# Side-chain chemistry at a minibinder interface with holo-[acyl-carrier-protein] synthase

The site considered here, on holo-[acyl-carrier-protein] synthase from *Leifsonia xyli* subsp. *xyli*, poses a problem of mixed chemistry. Leucines and aromatic rings lie among arginines and acidic residues, so a partner that excludes water from the nonpolar groups risks stripping it from the charged ones as well.

Target sequence: MIAGIGVDVVDLARFGRSLARTPALRDRLFTEAERGLPVHSLAARFAAKEALIKALGGSEGVRWHDLEIVSDEERNPAFVLRNVVERQALERGIAHIHVSMSHDAGIATAFVVLERDS

Starting minibinder, 90 residues: MDAKELLEDLIRFVEENRDDPEAVQKAVLEFARAVVVNSDEEDIKVEGEGSPGSIVHAERDNGSDTYSIFVRVGSDLDLFTVPAADLRKR

All structures and changes in binding described here are computational predictions, not experimental observations. Each design is made from, and compared with, the best one so far, called the reference. Residues belong to the binder unless identified as the target's.

## The contacts of strands 3 and 4

Arginine 72 to valine is evaluated for its effect on binding, and the prediction is strongly unfavorable. From strand 3, Arg72 forms salt bridges with target Asp8 and Glu50, hydrogen-bonds to the backbone of target Val9 and rests against target Phe46. The mutant cannot be placed reliably on the target, plausibly because a short hydrocarbon supplies neither the reach nor the charge.

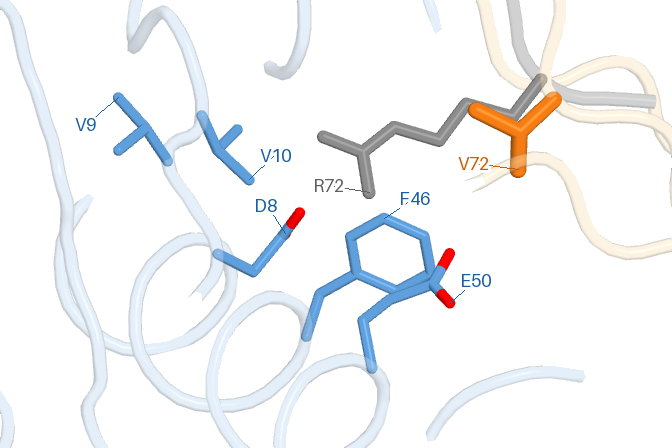
Arginine 72 to valine, overlaid on the reference pose, with the old side chain gray, the new one orange and target Asp8, Val9, Phe46 and Glu50 blue. Only one of the repeated predictions is pictured each time, with dashes for its possible hydrogen bonds; the text follows the consensus of the predictions, so the two can differ.

Once aspartate 76 is mutated to asparagine, the modelled interaction stays about as strong as in the reference. This strand 4 residue trades its salt bridge with target Arg14 for simple packing, and the Val73 backbone loses its hydrogen bond to the same arginine. The charge appears dispensable, but the mutation is not retained.

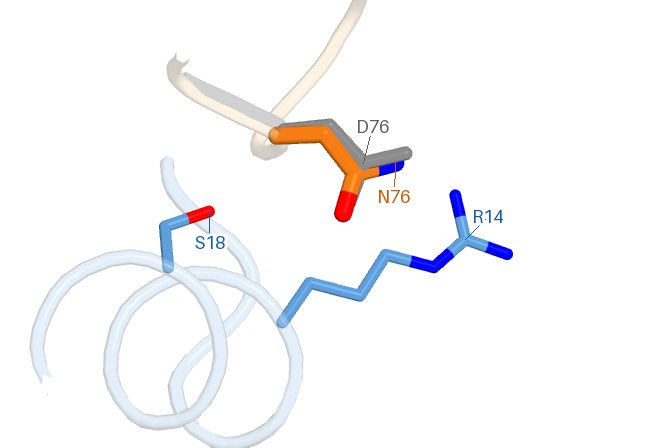
Aspartate 76 to asparagine, beside target Arg14 and Ser18.

Mutating leucine 77 to tyrosine is expected to reduce affinity sharply. Leu77 sits against target Leu25, Leu29 and Phe46, while its backbone hydrogen-bonds to target Ser18 and Arg21. No dependable binding mode emerges with tyrosine, whose hydroxyl-bearing ring may be too large or too polar for this hydrophobic patch.

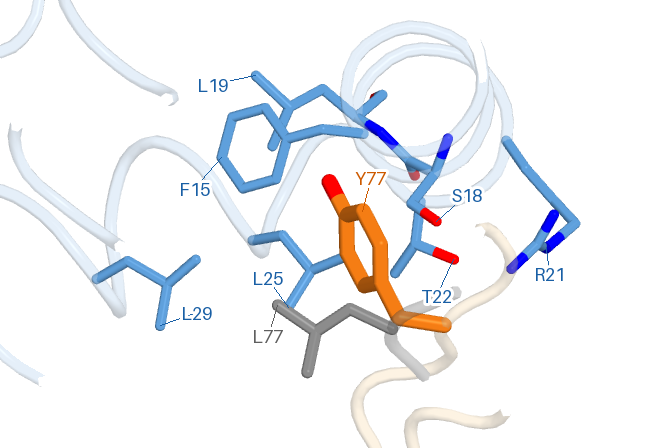
Leucine 77 to tyrosine, overlaid on the reference pose among target Phe15, Ser18, Leu25 and Leu29.

For leucine 77 to isoleucine, the computed verdict is no appreciable difference. Isoleucine keeps the backbone hydrogen bonds and exchanges contact with target Leu29 for target Phe15. The patch seems to accept either branching pattern in an aliphatic residue of this size, and the starting design remains the reference.

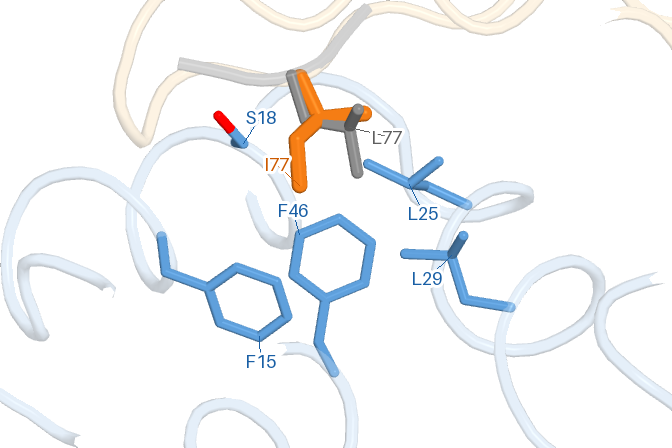
Leucine 77 to isoleucine, with target Phe15, Leu25, Leu29 and Phe46.

## Around target Arg63 and Arg28

The aspartate 43 to valine design is a stronger predicted binder than the reference, and replaces it. Asp43, on strand 1, only grazes target Glu60, whereas valine lies against Gly61 and Arg63 of the target loop. Glu42 also gains a salt bridge with target Arg63, although His57 loses its hydrogen bond to the backbone of target Val62. Better packing and the removal of a carboxylate near an acidic residue may both contribute.

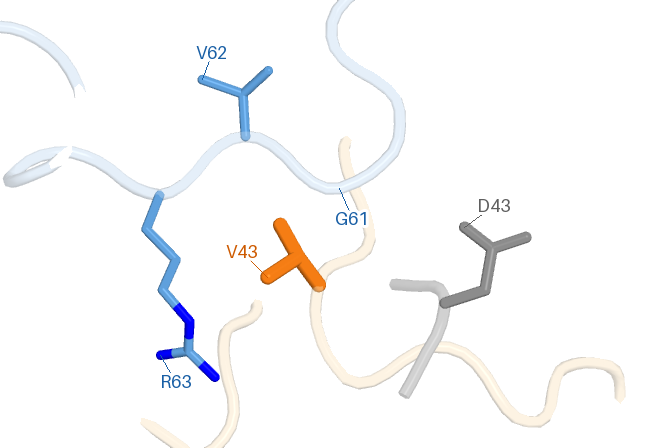
Aspartate 43 to valine, with the earlier binder overlaid on the new pose beside target Gly61, Val62 and Arg63.

When aspartate 61 to tryptophan is assessed, the predicted effect is unfavorable. The indole on strand 2 contacts target Arg28 and His65, but the salt bridge to that arginine disappears, as does the packing of Lys45 against target Ile53. Added surface apparently fails to repay these losses.

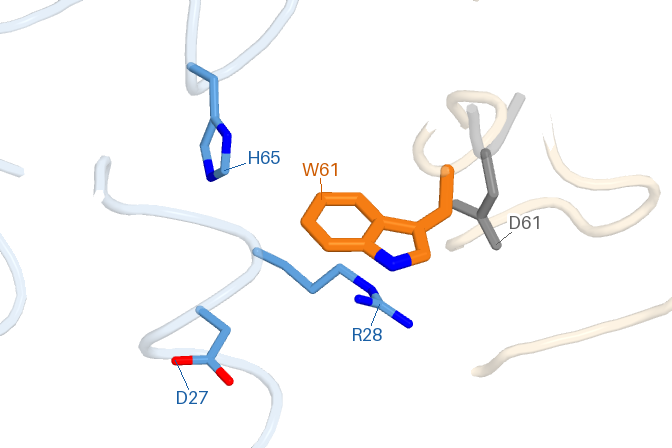
Aspartate 61 to tryptophan, near target Asp27, Arg28 and His65.

With leucine 79 changed to aspartate, the computed interaction is undermined. Leu79, on strand 4, covers target Ala24, Leu25 and Arg28. Aspartate forms a salt bridge with the arginine but gives up the alanine, and Lys45 again leaves target Ile53. The ion pair probably does not offset poorer packing and the cost of desolvating a carboxylate.

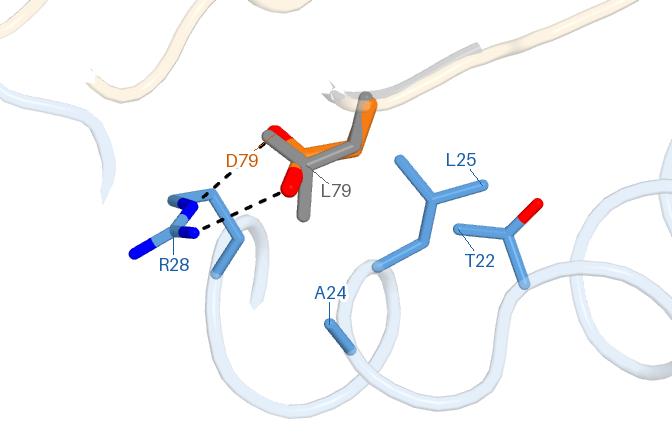
Leucine 79 to aspartate, with target Ala24, Leu25 and Arg28.

## The hydrophobic patch and target Glu50

Incorporating glutamate 59 to aspartate, aspartate 61 to glutamine, phenylalanine 70 to valine and arginine 72 to tyrosine is predicted to reduce affinity greatly. In the reference, Glu59 engages target Arg63 and Trp64, Asp61 pairs with target Arg28, and Phe70 spans target Leu25, Arg28, Leu29 and Trp64. The mutant complex is too uncertain for its contacts to be read. Removing the Arg72 salt bridges is a plausible cause, given the earlier valine result, but no single mutation can be blamed.

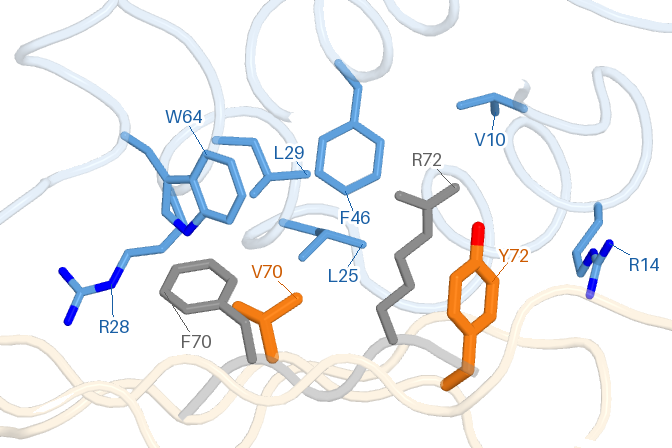
Arginine 72 to tyrosine and phenylalanine 70 to valine, with target Leu25, Arg28, Phe46 and Trp64.

Leucine 77 to isoleucine, now in the Val43 background, again draws a prediction of essentially no difference. Both side chains touch target Phe15, Leu25 and Phe46, and the backbone hydrogen bonds are the same. Leucine stays in the reference.

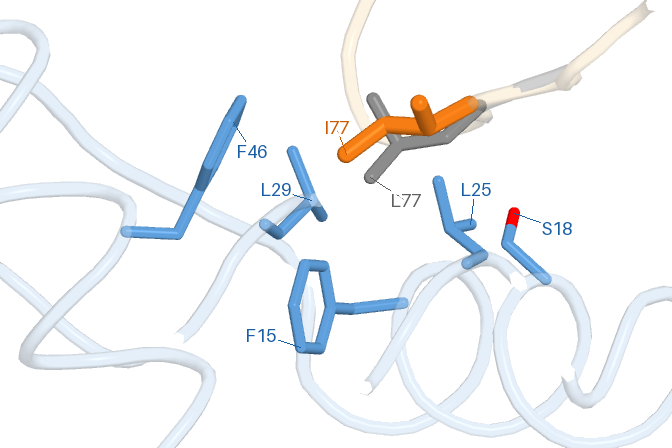
Leucine 77 to isoleucine, among target Phe15, Ser18, Leu25 and Phe46.

Set against the reference, the lysine 45 to arginine design is modelled as a stronger binder and is carried forward. Either residue on strand 1 pairs with target Glu50 and lies against target Ile53, so the contacts do not explain the gain.

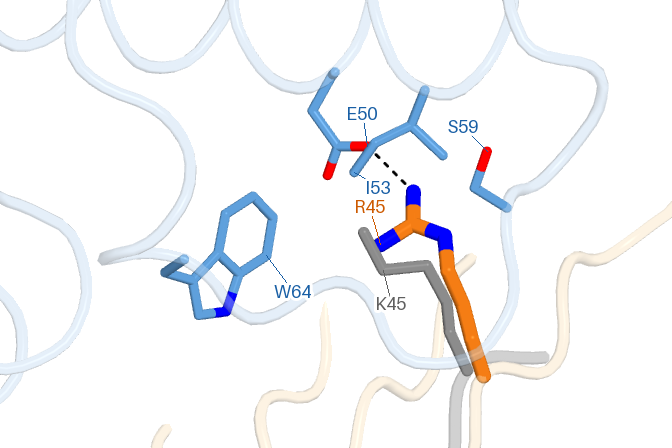
Lysine 45 to arginine, with target Glu50, Ile53 and Trp64.

Isoleucine 55 to asparagine is evaluated next, and the computed call is favorable. Ile55, on strand 2, scarcely reaches target Glu50, whereas asparagine hydrogen-bonds to it. Arg72 gains packing against that glutamate, though the like-charged Glu47 also comes close to it. An amide donor probably suits the carboxylate better than a hydrocarbon does, and Asn55 joins the reference.

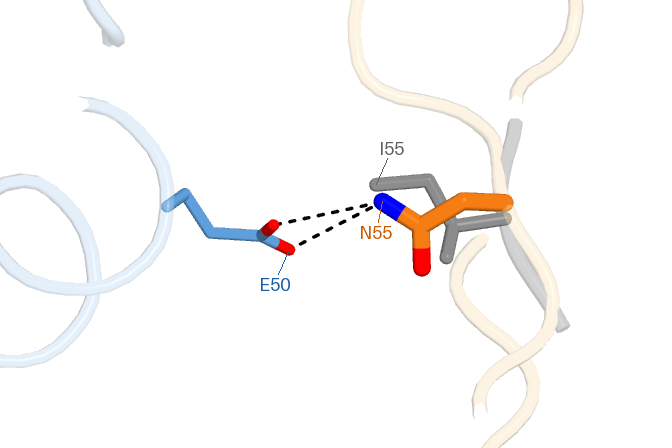
Isoleucine 55 to asparagine, beside target Glu50.

## Strand 4 and the target helices

Once arginine 60 to lysine, aspartate 76 to proline, leucine 77 to valine and leucine 79 to arginine are introduced, the predicted interaction is severely undermined. Lys60 keeps the backbone hydrogen bond to target Arg63, but Pro76 cannot form the salt bridge with target Arg14. Val77 loses contact with target Leu29 and the backbone bond to target Arg21. Like charges also meet, with Arg79 near target Arg28 and Glu41 near target Glu60. Repulsion and reduced packing may both matter, but their shares cannot be separated.

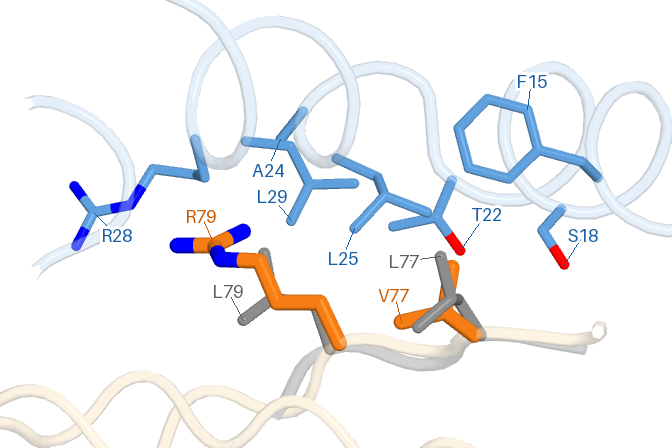
Leucine 77 to valine and leucine 79 to arginine, with target Ser18, Leu25, Arg28 and Leu29.

Mutating phenylalanine 80 to tyrosine is expected to leave affinity about the same. Neither ring makes a lasting contact with the target, so the added hydroxyl presumably has nothing to engage. Phe80 is kept.

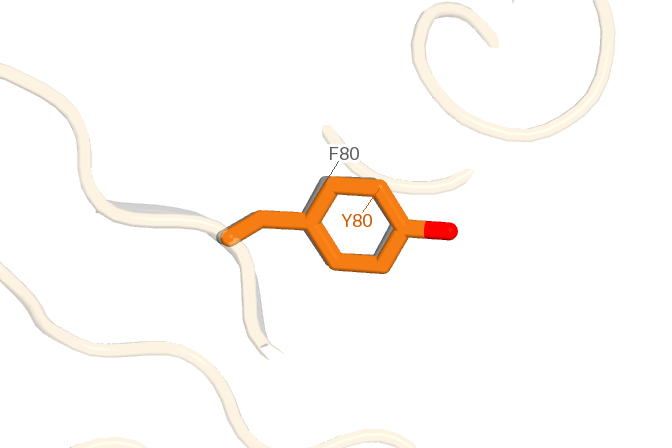
Phenylalanine 80 to tyrosine, with no target residue near enough to draw.

For valine 37 to glycine, serine 64 to threonine, phenylalanine 70 to valine and leucine 77 to isoleucine together, the prediction is better binding, and all four enter the reference. Loop positions 37 and 64 have no persistent target contact before or after. Val70 retains target Leu25, Leu29 and Trp64 but releases target Arg28, against which Ser68 now packs. Ile77 exchanges target Leu29 for target Phe15 and loses the backbone bond to target Arg21. Elsewhere, His57 regains its bond to target Val62, Val43 loses contact with that valine, and Glu47 no longer crowds target Glu50. The gain may reflect a general resettling of the interface and cannot be assigned to one mutation.

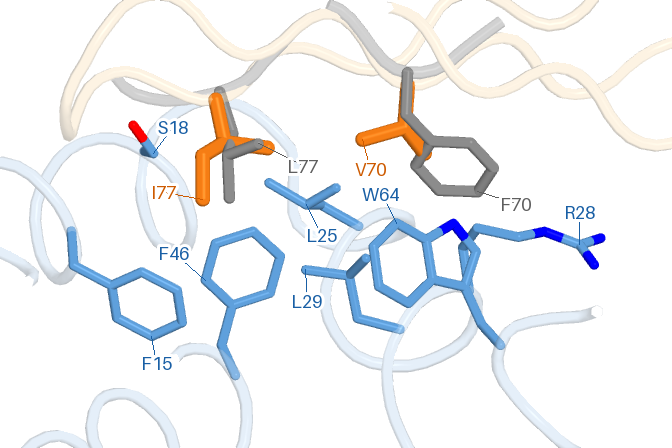
Leucine 77 to isoleucine and phenylalanine 70 to valine, with target Phe15, Leu25, Arg28, Leu29 and Trp64.

The isoleucine 77 to histidine design is a weaker predicted binder than the reference. Histidine touches target Phe15 and Phe46, and the backbone bond to target Arg21 returns, but contact with target Leu25 is lost. Val70 also leaves target Trp64, and Glu47 again approaches target Glu50. Together with the tyrosine result, this suggests that polar rings suit the patch poorly.

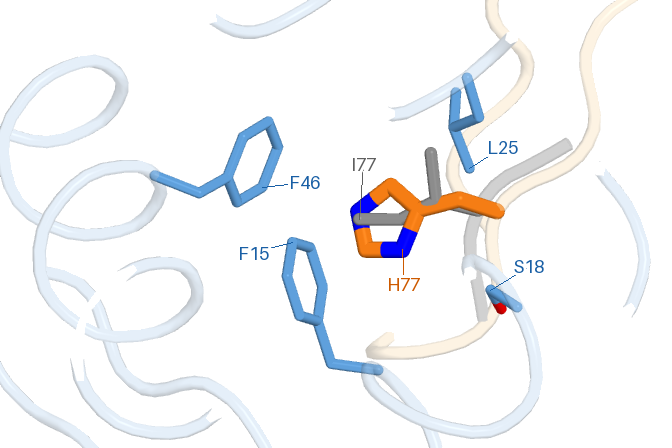
Isoleucine 77 to histidine, with target Phe15, Ser18, Leu25 and Phe46.

## Strand 2 and its neighbors

On evaluation, arginine 60 to leucine has a neutral predicted effect and is not adopted. Position 60 hydrogen-bonds to target Arg63 through its backbone with either residue, which probably explains why the side chain matters little.

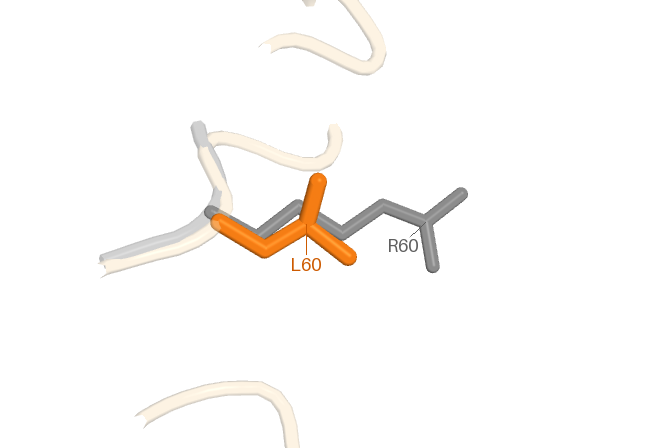
Arginine 60 to leucine, with no target residue close enough to be shown.

With valine 43 to aspartate, proline 52 to aspartate, asparagine 55 to lysine and valine 70 to phenylalanine in place, the modelled interaction is greatly weakened. Asp43 gains a salt bridge with target Arg63 but loses target Gly61, and Asp52 lacks proline's glancing contact with target Lys54. Lys55 replaces the hydrogen bond to target Glu50 with a salt bridge, while Arg72 stops packing there. Phe70 takes over the packing against target Arg28 from Ser68. These contacts do not readily explain so large a decline, but added ion pairs evidently do not guarantee a gain.

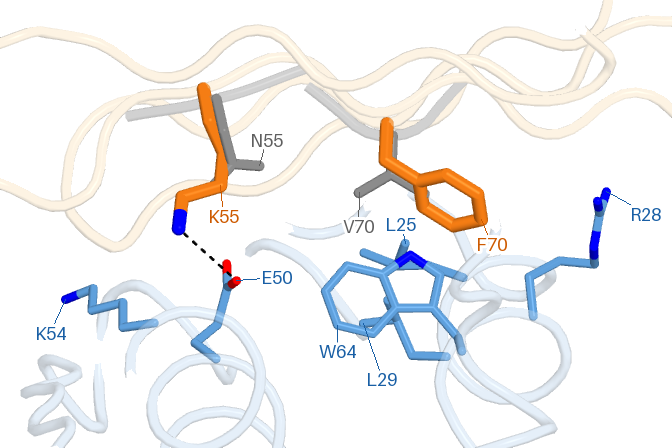
Valine 70 to phenylalanine and asparagine 55 to lysine, with target Leu25, Arg28, Glu50 and Trp64.

## The interface as a whole

The best design combines valine 37 to glycine, aspartate 43 to valine, lysine 45 to arginine, isoleucine 55 to asparagine, serine 64 to threonine, phenylalanine 70 to valine and leucine 77 to isoleucine. Its predicted binding is far better than that of the starting design, and its interface is modelled with confidence.

Final sequence: MDAKELLEDLIRFVEENRDDPEAVQKAVLEFARAVVGNSDEEVIRVEGEGSPGSNVHAERDNGTDTYSIVVRVGSDIDLFTVPAADLRKR

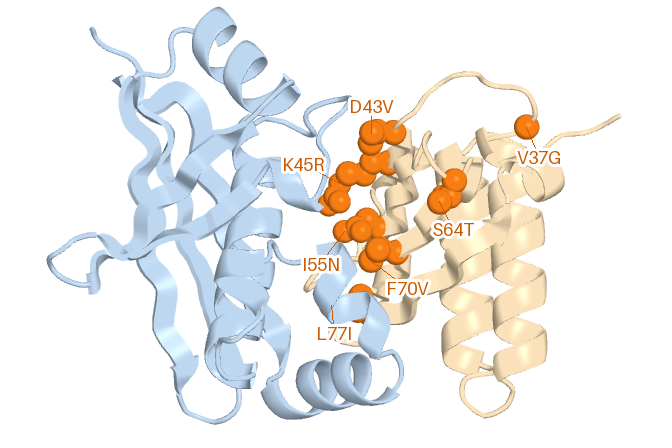
The final complex, with the target pale blue, the binder pale orange and side chains that differ from the start as orange spheres.

The predictions favor aliphatic side chains over the target's hydrophobic patch: leucine or isoleucine at 77, leucine at 79 and, at least alongside its accompanying mutations, valine at 70. Around target Glu50 they favor arginines at 45 and 72, the latter also reaching target Asp8, with a neutral hydrogen-bond donor at 55. Along the target loop they prefer valine to aspartate at 43, while Glu42, His57, Glu59 and the backbone of residue 60 supply polar contacts. Acidic residues face the target's arginines, although the charge at 76 appears optional.

They disfavor replacing Arg72, placing polar rings at 77, putting a charge at 79 and exchanging Asp61 for a bulky aromatic residue. In these models, a salt bridge gained at the expense of nonpolar packing tends to be a poor trade.